Antibody Fv design against a dinitrogenase iron-molybdenum cofactor biosynthesis domain

The target was a bacterial protein containing a dinitrogenase iron-molybdenum cofactor biosynthesis domain, and the sequence used may be only one domain of it.

Target sequence: MKIAIPIAGGTLCQHFGHCEQFALLDVDEAGGRVGAMSLHIPPPHEPGVLPKWLAELGVGLVIAGGMGQRAQAIFSEHGVKVVVGAQGGTPQEIAKAYLGGKLTTGPNACDH

The binder was an antibody Fv, numbered sequentially along each chain.

Starting heavy and light chains: VH: EVQLVESGGGLVQPGGSLRLSCAASGFTFSSSIMVWVRQAPGKGLEWVAFIASGGSKTYYADTMKGRFTISRDNSKNTLYLQMNSLRAEDTAVYYCTRDPWLDGGDLVWGQGTLVTVSS VL: DIQMTQSPSSLSASVGDRVTITCSASSSVPYNYWYQQKPGKSPKPWIYRTSNLQSGVPSRFSGSGSGTDFTLTISSLQPEDFATYYCQHESFHKWTFGQGTKVEIK

Predicted structure:
Amino acid sequence: MKIAIPIAGGTLCQHFGHCEQFALLDVDEAGGRVGAMSLHIPPPHEPGVLPKWLAELGVGLVIAGGMGQRAQAIFSEHGVKVVVGAQGGTPQEIAKAYLGGKLTTGPNACDH
Amino acid sequence: EVQLVESGGGLVQPGGSLRLSCAASGFTFSSSIMVWVRQAPGKGLEWVAFIASGGSKTYYADTMKGRFTISRDNSKNTLYLQMNSLRAEDTAVYYCTRDPWLDGGDLVWGQGTLVTVSS
Amino acid sequence: DIQMTQSPSSLSASVGDRVTITCSASSSVPYNYWYQQKPGKSPKPWIYRTSNLQSGVPSRFSGSGSGTDFTLTISSLQPEDFATYYCQHESFHKWTFGQGTKVEIK
Repeated sequence: MKIAIPIAGGTLCQHFGHCEQFALLDVDEAGGRVGAMSLHIPPPHEPGVLPKWLAELGVGLVIAGGMGQRAQAIFSEHGVKVVVGAQGGTPQEIAKAYLGGKLTTGPNACDH
Repeated sequence: EVQLVESGGGLVQPGGSLRLSCAASGFTFSSSIMVWVRQAPGKGLEWVAFIASGGSKTYYADTMKGRFTISRDNSKNTLYLQMNSLRAEDTAVYYCTRDPWLDGGDLVWGQGTLVTVSS
Repeated sequence: DIQMTQSPSSLSASVGDRVTITCSASSSVPYNYWYQQKPGKSPKPWIYRTSNLQSGVPSRFSGSGSGTDFTLTISSLQPEDFATYYCQHESFHKWTFGQGTKVEIK
């Protein structure tokens, strides 16, 4: 199972749909480890394309700074969990903090 | 108010089949991930199956894999569990519930439906 | 897979006692959930994301913990609190329950 994190310049991109790449991290929850990371250039942004694409790559969780409610609903259609309000860091730092129960979150960056 | 009502339980012989239903009301069923959980008499809780809100993505506990099928009809606000090749160890009360994922709001479990597998 | 092990399996306590139930995960998890179940009834969601009380749960209940170790505490046990309590974790799509802790009248 994989965690996906949108990035720009090697760190969290605040807007899910406007990132340069997605970092996909292999996760071994039974061993408590973040494993291999791969970088993926997203397909062109169209409604529903990113959630479906990430689900097909085996993503079980997305951790983002901001994500609109429509995108969150499409992830739910594919059984992908979402954490919003992540505030920064490298993908490895964010995934490790999440697994250890140490990830702090702020407001959804896409909320007003 | 949020309600989940399971039905379709009963007595069935080993090797038999049964289809459980869960009628949902009071929340947006078509946006909800749904789960079946069971409890054998005098025992603890055991996860059975998970279905994404779109209905196409499903996951099962290893002991049910290949024998049970979770499905949903969003137009009827109904969750299903098709159980085939039933065994004595499948005897349990079966509950449906909404996956809570970070949300603490209007979460409820149904009252359960009893499945008894006996010769 | 992650196992959730509760301790104790059962306990006897008097009204007014402070009660602590522990739940240990086989490896670190981000948070856990707690459920209360009374005989003949369905489980009730009780505490979500480790420390957040579900609506209607009395303030004498609290949840805490991180990593592998989580607790449910009742600061002053009341007659309506005698029940079985289950801890639970969700790994993406898979749910894992502890074996339960039965709280009985002394």

The site ran from the target's helix end at S76–H78, across the strand K81–V83, to Y98 and the loop holding E29. All structures and binding effects here were computed, not observed in experiments. Each candidate was made from, and compared with, the best design so far, called the template.

Candidate 1. Heavy A52D was paired with light F92H. The alanine had rested on target H78, and the phenylalanine on a largely nonpolar patch including target M1, I3, V27 and L61. Predicted affinity was far lower, and no reliable pose emerged. Both mutations put polar groups at packing positions, so either could have been responsible.

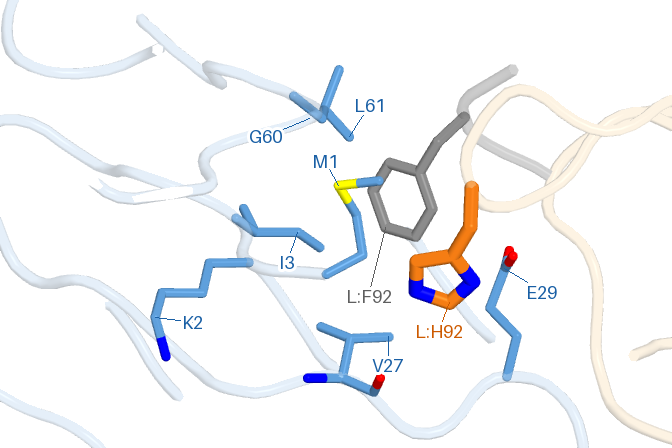
Light F92H overlaid on the template's pose near target M1, I3, V27 and L61, with the old side chain gray, the new one orange and target residues blue. In every panel, a dashed line is a polar contact in that particular model; the description keeps to bonds found in a majority of the models.

Candidate 2. Heavy F50V and light F92I replaced rings that lay against target G79 and K81, and the M1/L61 patch, respectively. The pair was predicted to bind much worse. Its placement was uncertain, but shrinking both side chains may have removed too much packing.

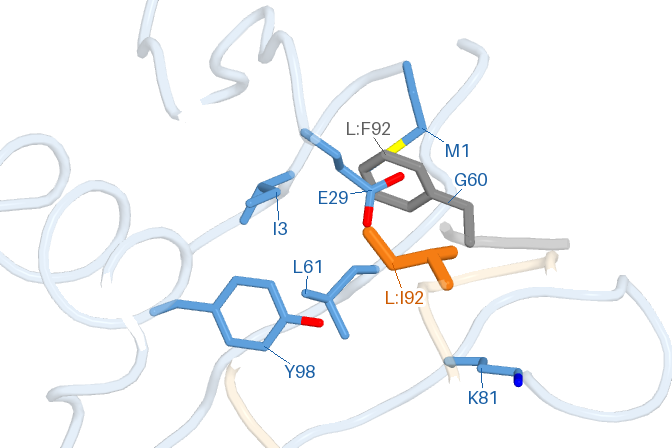
Light F92I with target M1, I3, L61 and K81.

Candidate 3. Light S91R changed a serine hydrogen-bonded to target E29. Predicted affinity decreased sharply, leaving no trustworthy model of the complex. Although arginine complements glutamate in charge, it was probably too large here.

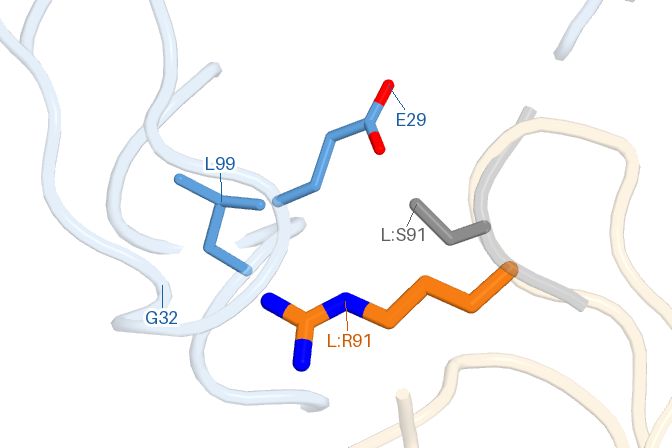
Light S91R beside target E29, G32 and L99.

Candidate 4. Light S27A removed a hydroxyl from a residue bonded to the backbone of target E29 and A30. Predicted affinity was essentially unchanged, and the template was kept. The alanine packed on A30 instead, suggesting that those hydrogen bonds were dispensable.

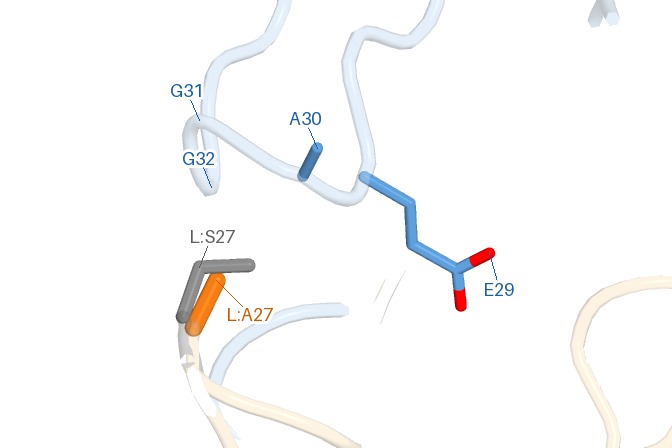
Light S27A along the target loop E29–G32.

Candidate 5. Heavy I33F was combined with heavy S53R. The isoleucine had grazed target S76, G79 and K81, while the serine hydrogen-bonded to target S76 and E77. This candidate was predicted to bind far worse and could not be positioned with confidence. Either larger side chain might have crowded the helix end.

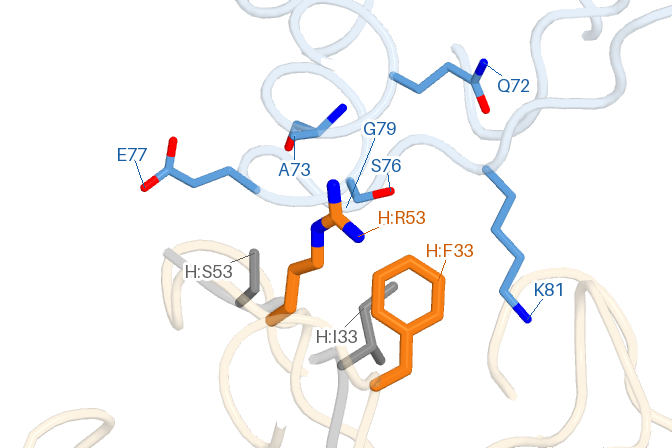
Heavy I33F and S53R near target S76, E77, G79 and K81.

Candidate 6. Heavy S53L altered the same serine, and heavy D99W replaced a salt-bridge partner of target K81. Predicted affinity was much lower, with no dependable pose. Added bulk and the loss of polar partners were both plausible causes.

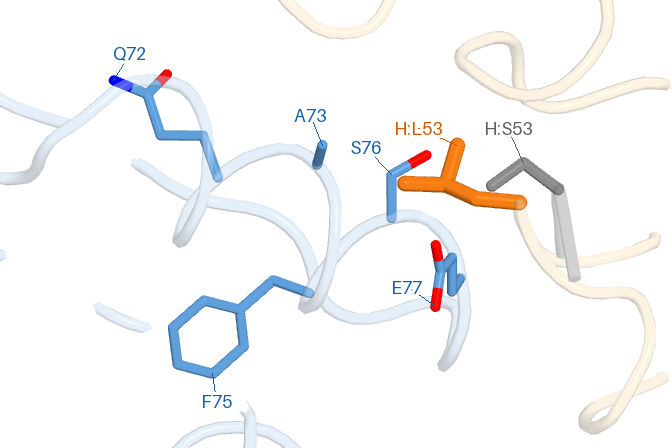
Heavy S53L overlaid on the template's pose by target A73, S76 and E77.

Candidate 7. Heavy G54S changed a glycine sharing a backbone hydrogen bond with target E77, and light F92D changed the ring on the M1/L61 patch. Predicted affinity decreased greatly, and the binding mode was unresolved. Burying a charge among nonpolar residues is costly, though the heavy loop may also have needed its glycine.

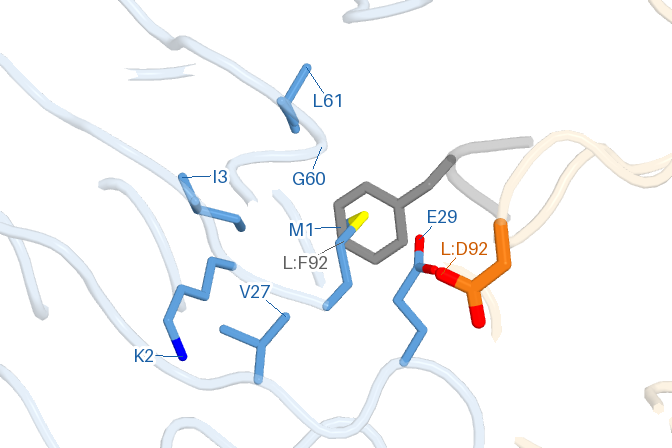
Light F92D amid target M1, I3, V27, E29 and L61.

Candidate 8. Light F92V alone replaced the ring on that patch. It was predicted to bind better and became the template. Valine gave up target I3 and V27 but kept M1, G60 and L61, and its backbone bonded to target K81. Light H93 also gained a bond to the backbone of target G79. The smaller side chain probably let CDR-L3 settle closer.

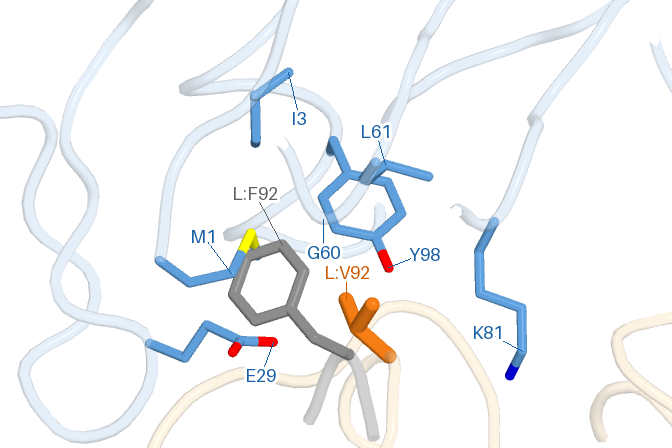
Light F92V against target M1, G60, L61 and K81.

Candidate 9. Heavy K57R changed a lysine resting on target H78, and heavy L107N a leucine with no consistent target contact. Predicted affinity was lower. The arginine added hydrogen bonds to the backbone of target A55, V59 and H78, while the asparagine stayed clear of the target, so the contacts did not explain the loss.

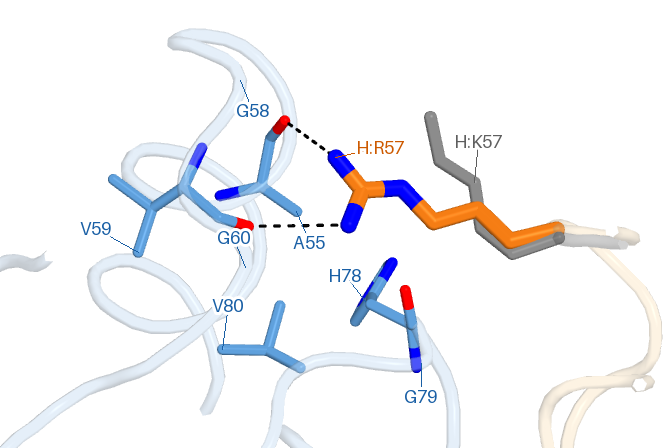
Heavy K57R near target A55, V59 and H78.

Candidate 10. Heavy K57R, at the lysine on target H78, was tested alone. It was predicted to bind about as well as the template and was not kept. Arginine again reached the backbone of target A55 and V59. This implicated heavy L107N in the previous loss, perhaps through weaker support for CDR-H3.

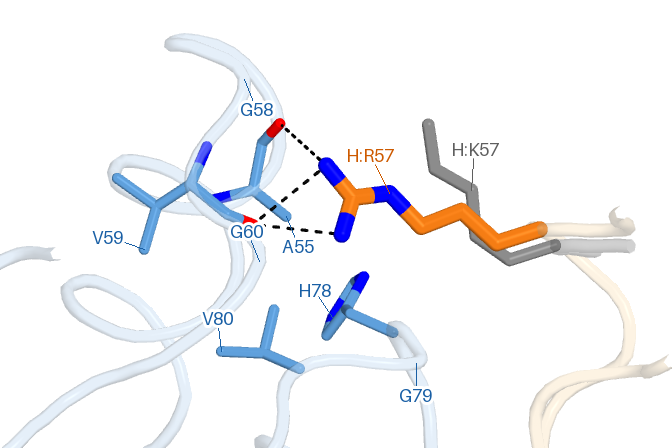
Heavy K57R with target A55, V59, H78 and G79.

Candidate 11. Light S28G and P30M changed CDR-L1 residues that packed on target G100 and Y98, respectively. Predicted affinity increased, and both were carried forward. Methionine extended across target Y98, G101 and L103, and the backbone of light G67 bonded to that of G101. Broader nonpolar packing or a more flexible loop could have helped, but neither mutation was isolated.

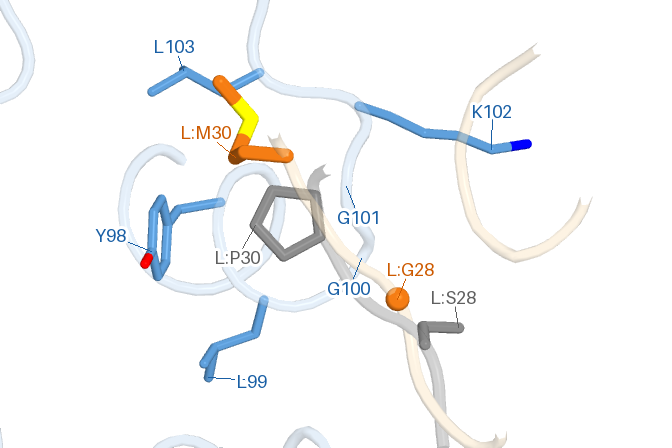
Light S28G and P30M beside target Y98–L103.

Candidate 12. Light V29N replaced a valine brushing target G101, and light E90W a glutamate salt-bridged to target K81. The result was predicted to bind worse. Asparagine still made little contact, while tryptophan packed on target K81 and Y98, which probably did not make up for the lost charge pair.

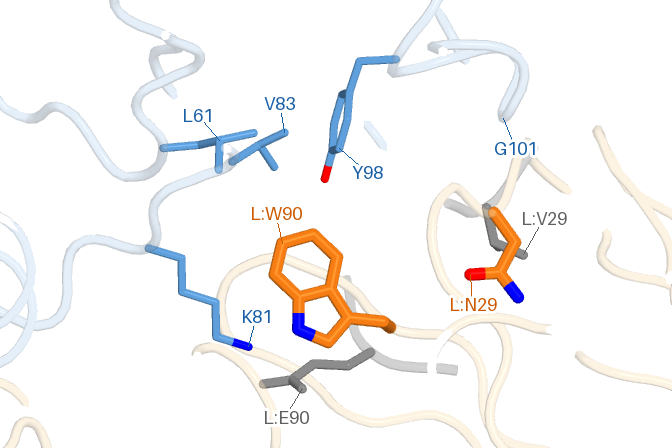
Light V29N and E90W near target K81, Y98 and G101.

Candidate 13. Heavy G54K changed the glycine bonded to target E77. Heavy W101Y changed a tryptophan that covered target K81, V83 and Y98 and bonded to the backbone of V82. Predicted affinity was far lower. Lysine merely leaned on E77, and tyrosine retained only K81. Each had lost a hydrogen bond, so both may have contributed.

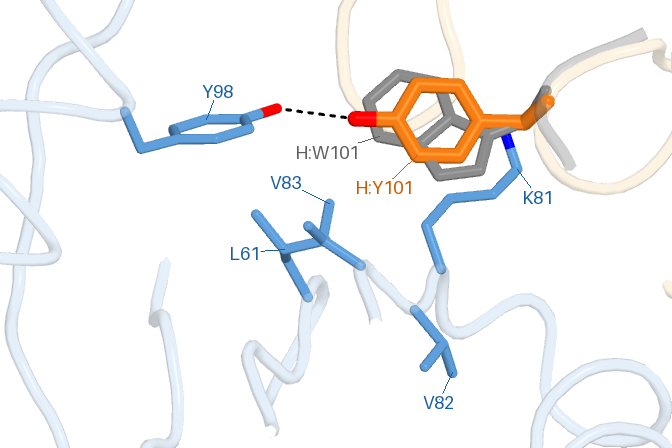
Heavy W101Y by target K81, V82, V83 and Y98.

Candidate 14. Light G28S and V92F restored two starting residues. The glycine had skimmed target L99–G101, and the valine had packed on the M1/L61 patch with backbone bonds to target E29 and K81. Predicted affinity decreased. Serine packed on target G100 and phenylalanine regained I3 and V27, but those backbone bonds vanished, as did that of light G67. This agreed with candidate 8 in favoring valine.

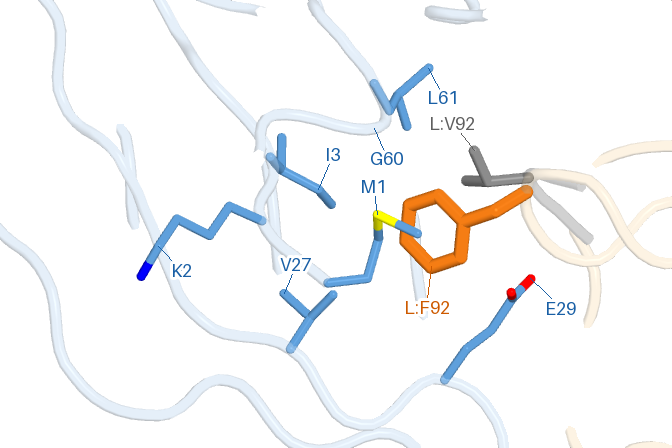
Light V92F with target M1, I3, V27, E29 and L61.

Candidate 15. Heavy S53G and K57R changed the serine bonded to target S76 and E77 and the lysine on target H78. Predicted affinity was higher, making this the template. Glycine kept the backbone bond to S76, arginine bonded to the backbone of target A55 and V59, and heavy I33 now packed on target S76 and G79. Since K57R had been neutral on an earlier template, the gain may have come from a closer approach allowed by glycine, or from the combination.

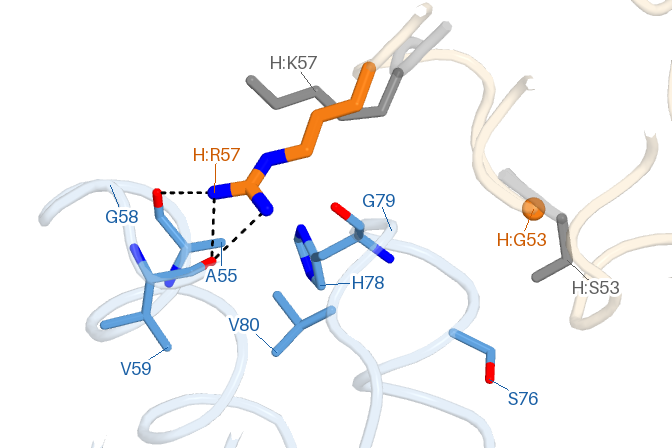
Heavy S53G and K57R near target A55, V59, S76 and G79.

Candidate 16. Heavy D99N neutralized the aspartate paired with target K81, and light Y31A truncated a tyrosine just touching target V83. This design was predicted to bind much worse. Asparagine hardly reached K81, alanine made no stable contact, and heavy W101 lost its packing on K81. The missing salt bridge was the likelier cause, although the tyrosine may have supported neighboring residues.

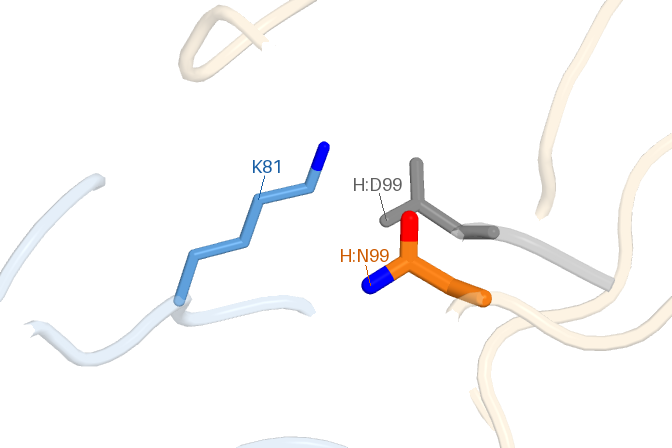
Heavy D99N beside target K81.

Candidate 17. Heavy S56N changed a serine at the fringe of target E77 and H78, and light S91A one whose backbone bonded to target K81. Predicted affinity stayed about level, and neither was kept. Asparagine had no lasting contact and alanine only grazed target E29 and K81, suggesting that neither hydroxyl mattered much.

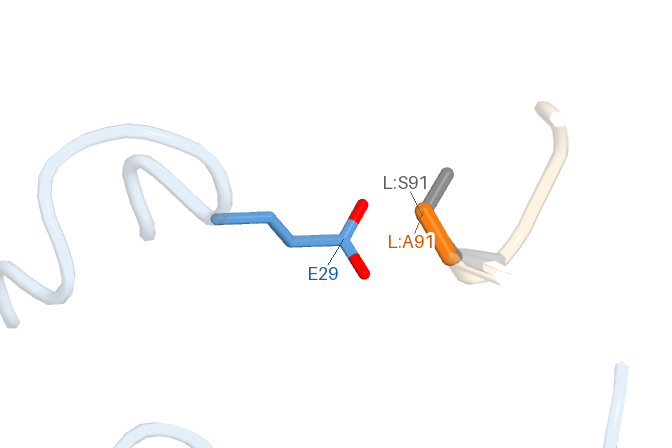
Light S91A beside target E29.

The best design was candidate 15, carrying heavy S53G and K57R with light S28G, P30M and F92V. It was predicted to bind far better than the start, with a confidently modelled interface.

Final sequences: VH: EVQLVESGGGLVQPGGSLRLSCAASGFTFSSSIMVWVRQAPGKGLEWVAFIAGGGSRTYYADTMKGRFTISRDNSKNTLYLQMNSLRAEDTAVYYCTRDPWLDGGDLVWGQGTLVTVSS VL: DIQMTQSPSSLSASVGDRVTITCSASSGVMYNYWYQQKPGKSPKPWIYRTSNLQSGVPSRFSGSGSGTDFTLTISSLQPEDFATYYCQHESVHKWTFGQGTKVEIK

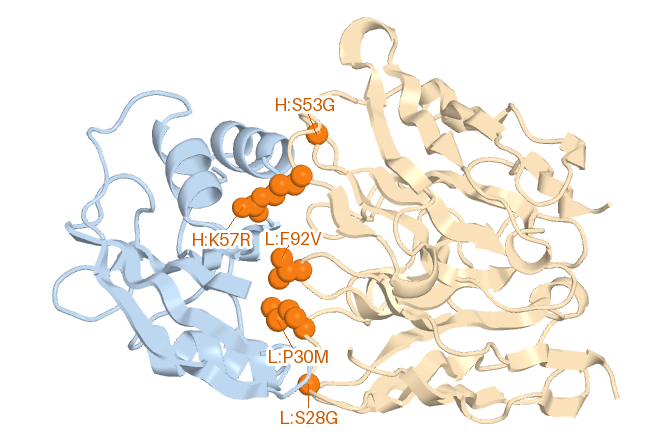
The final complex, with the target pale blue, the binder pale orange and side chains that differ from the start as orange spheres.

For this target, the predictions favored acidic side chains at heavy 99 and light 90 around target K81, with tryptophan at heavy 101 spanning target K81–V83 and Y98. They favored compact, nonpolar valine at light 92 on the M1/L61 patch, and methionine at light 30, alongside glycine at light 28, on target Y98 and L103. At target S76–E77, they favored glycines at heavy 53 and 54 making backbone bonds, accompanied by arginine at heavy 57.

The clearest thing to avoid was arginine at light 91. On evidence from paired mutations only, the predictions also disfavored bulk at heavy 53 or 54, polar residues at light 92 or heavy 107, and loss of either salt bridge to target K81.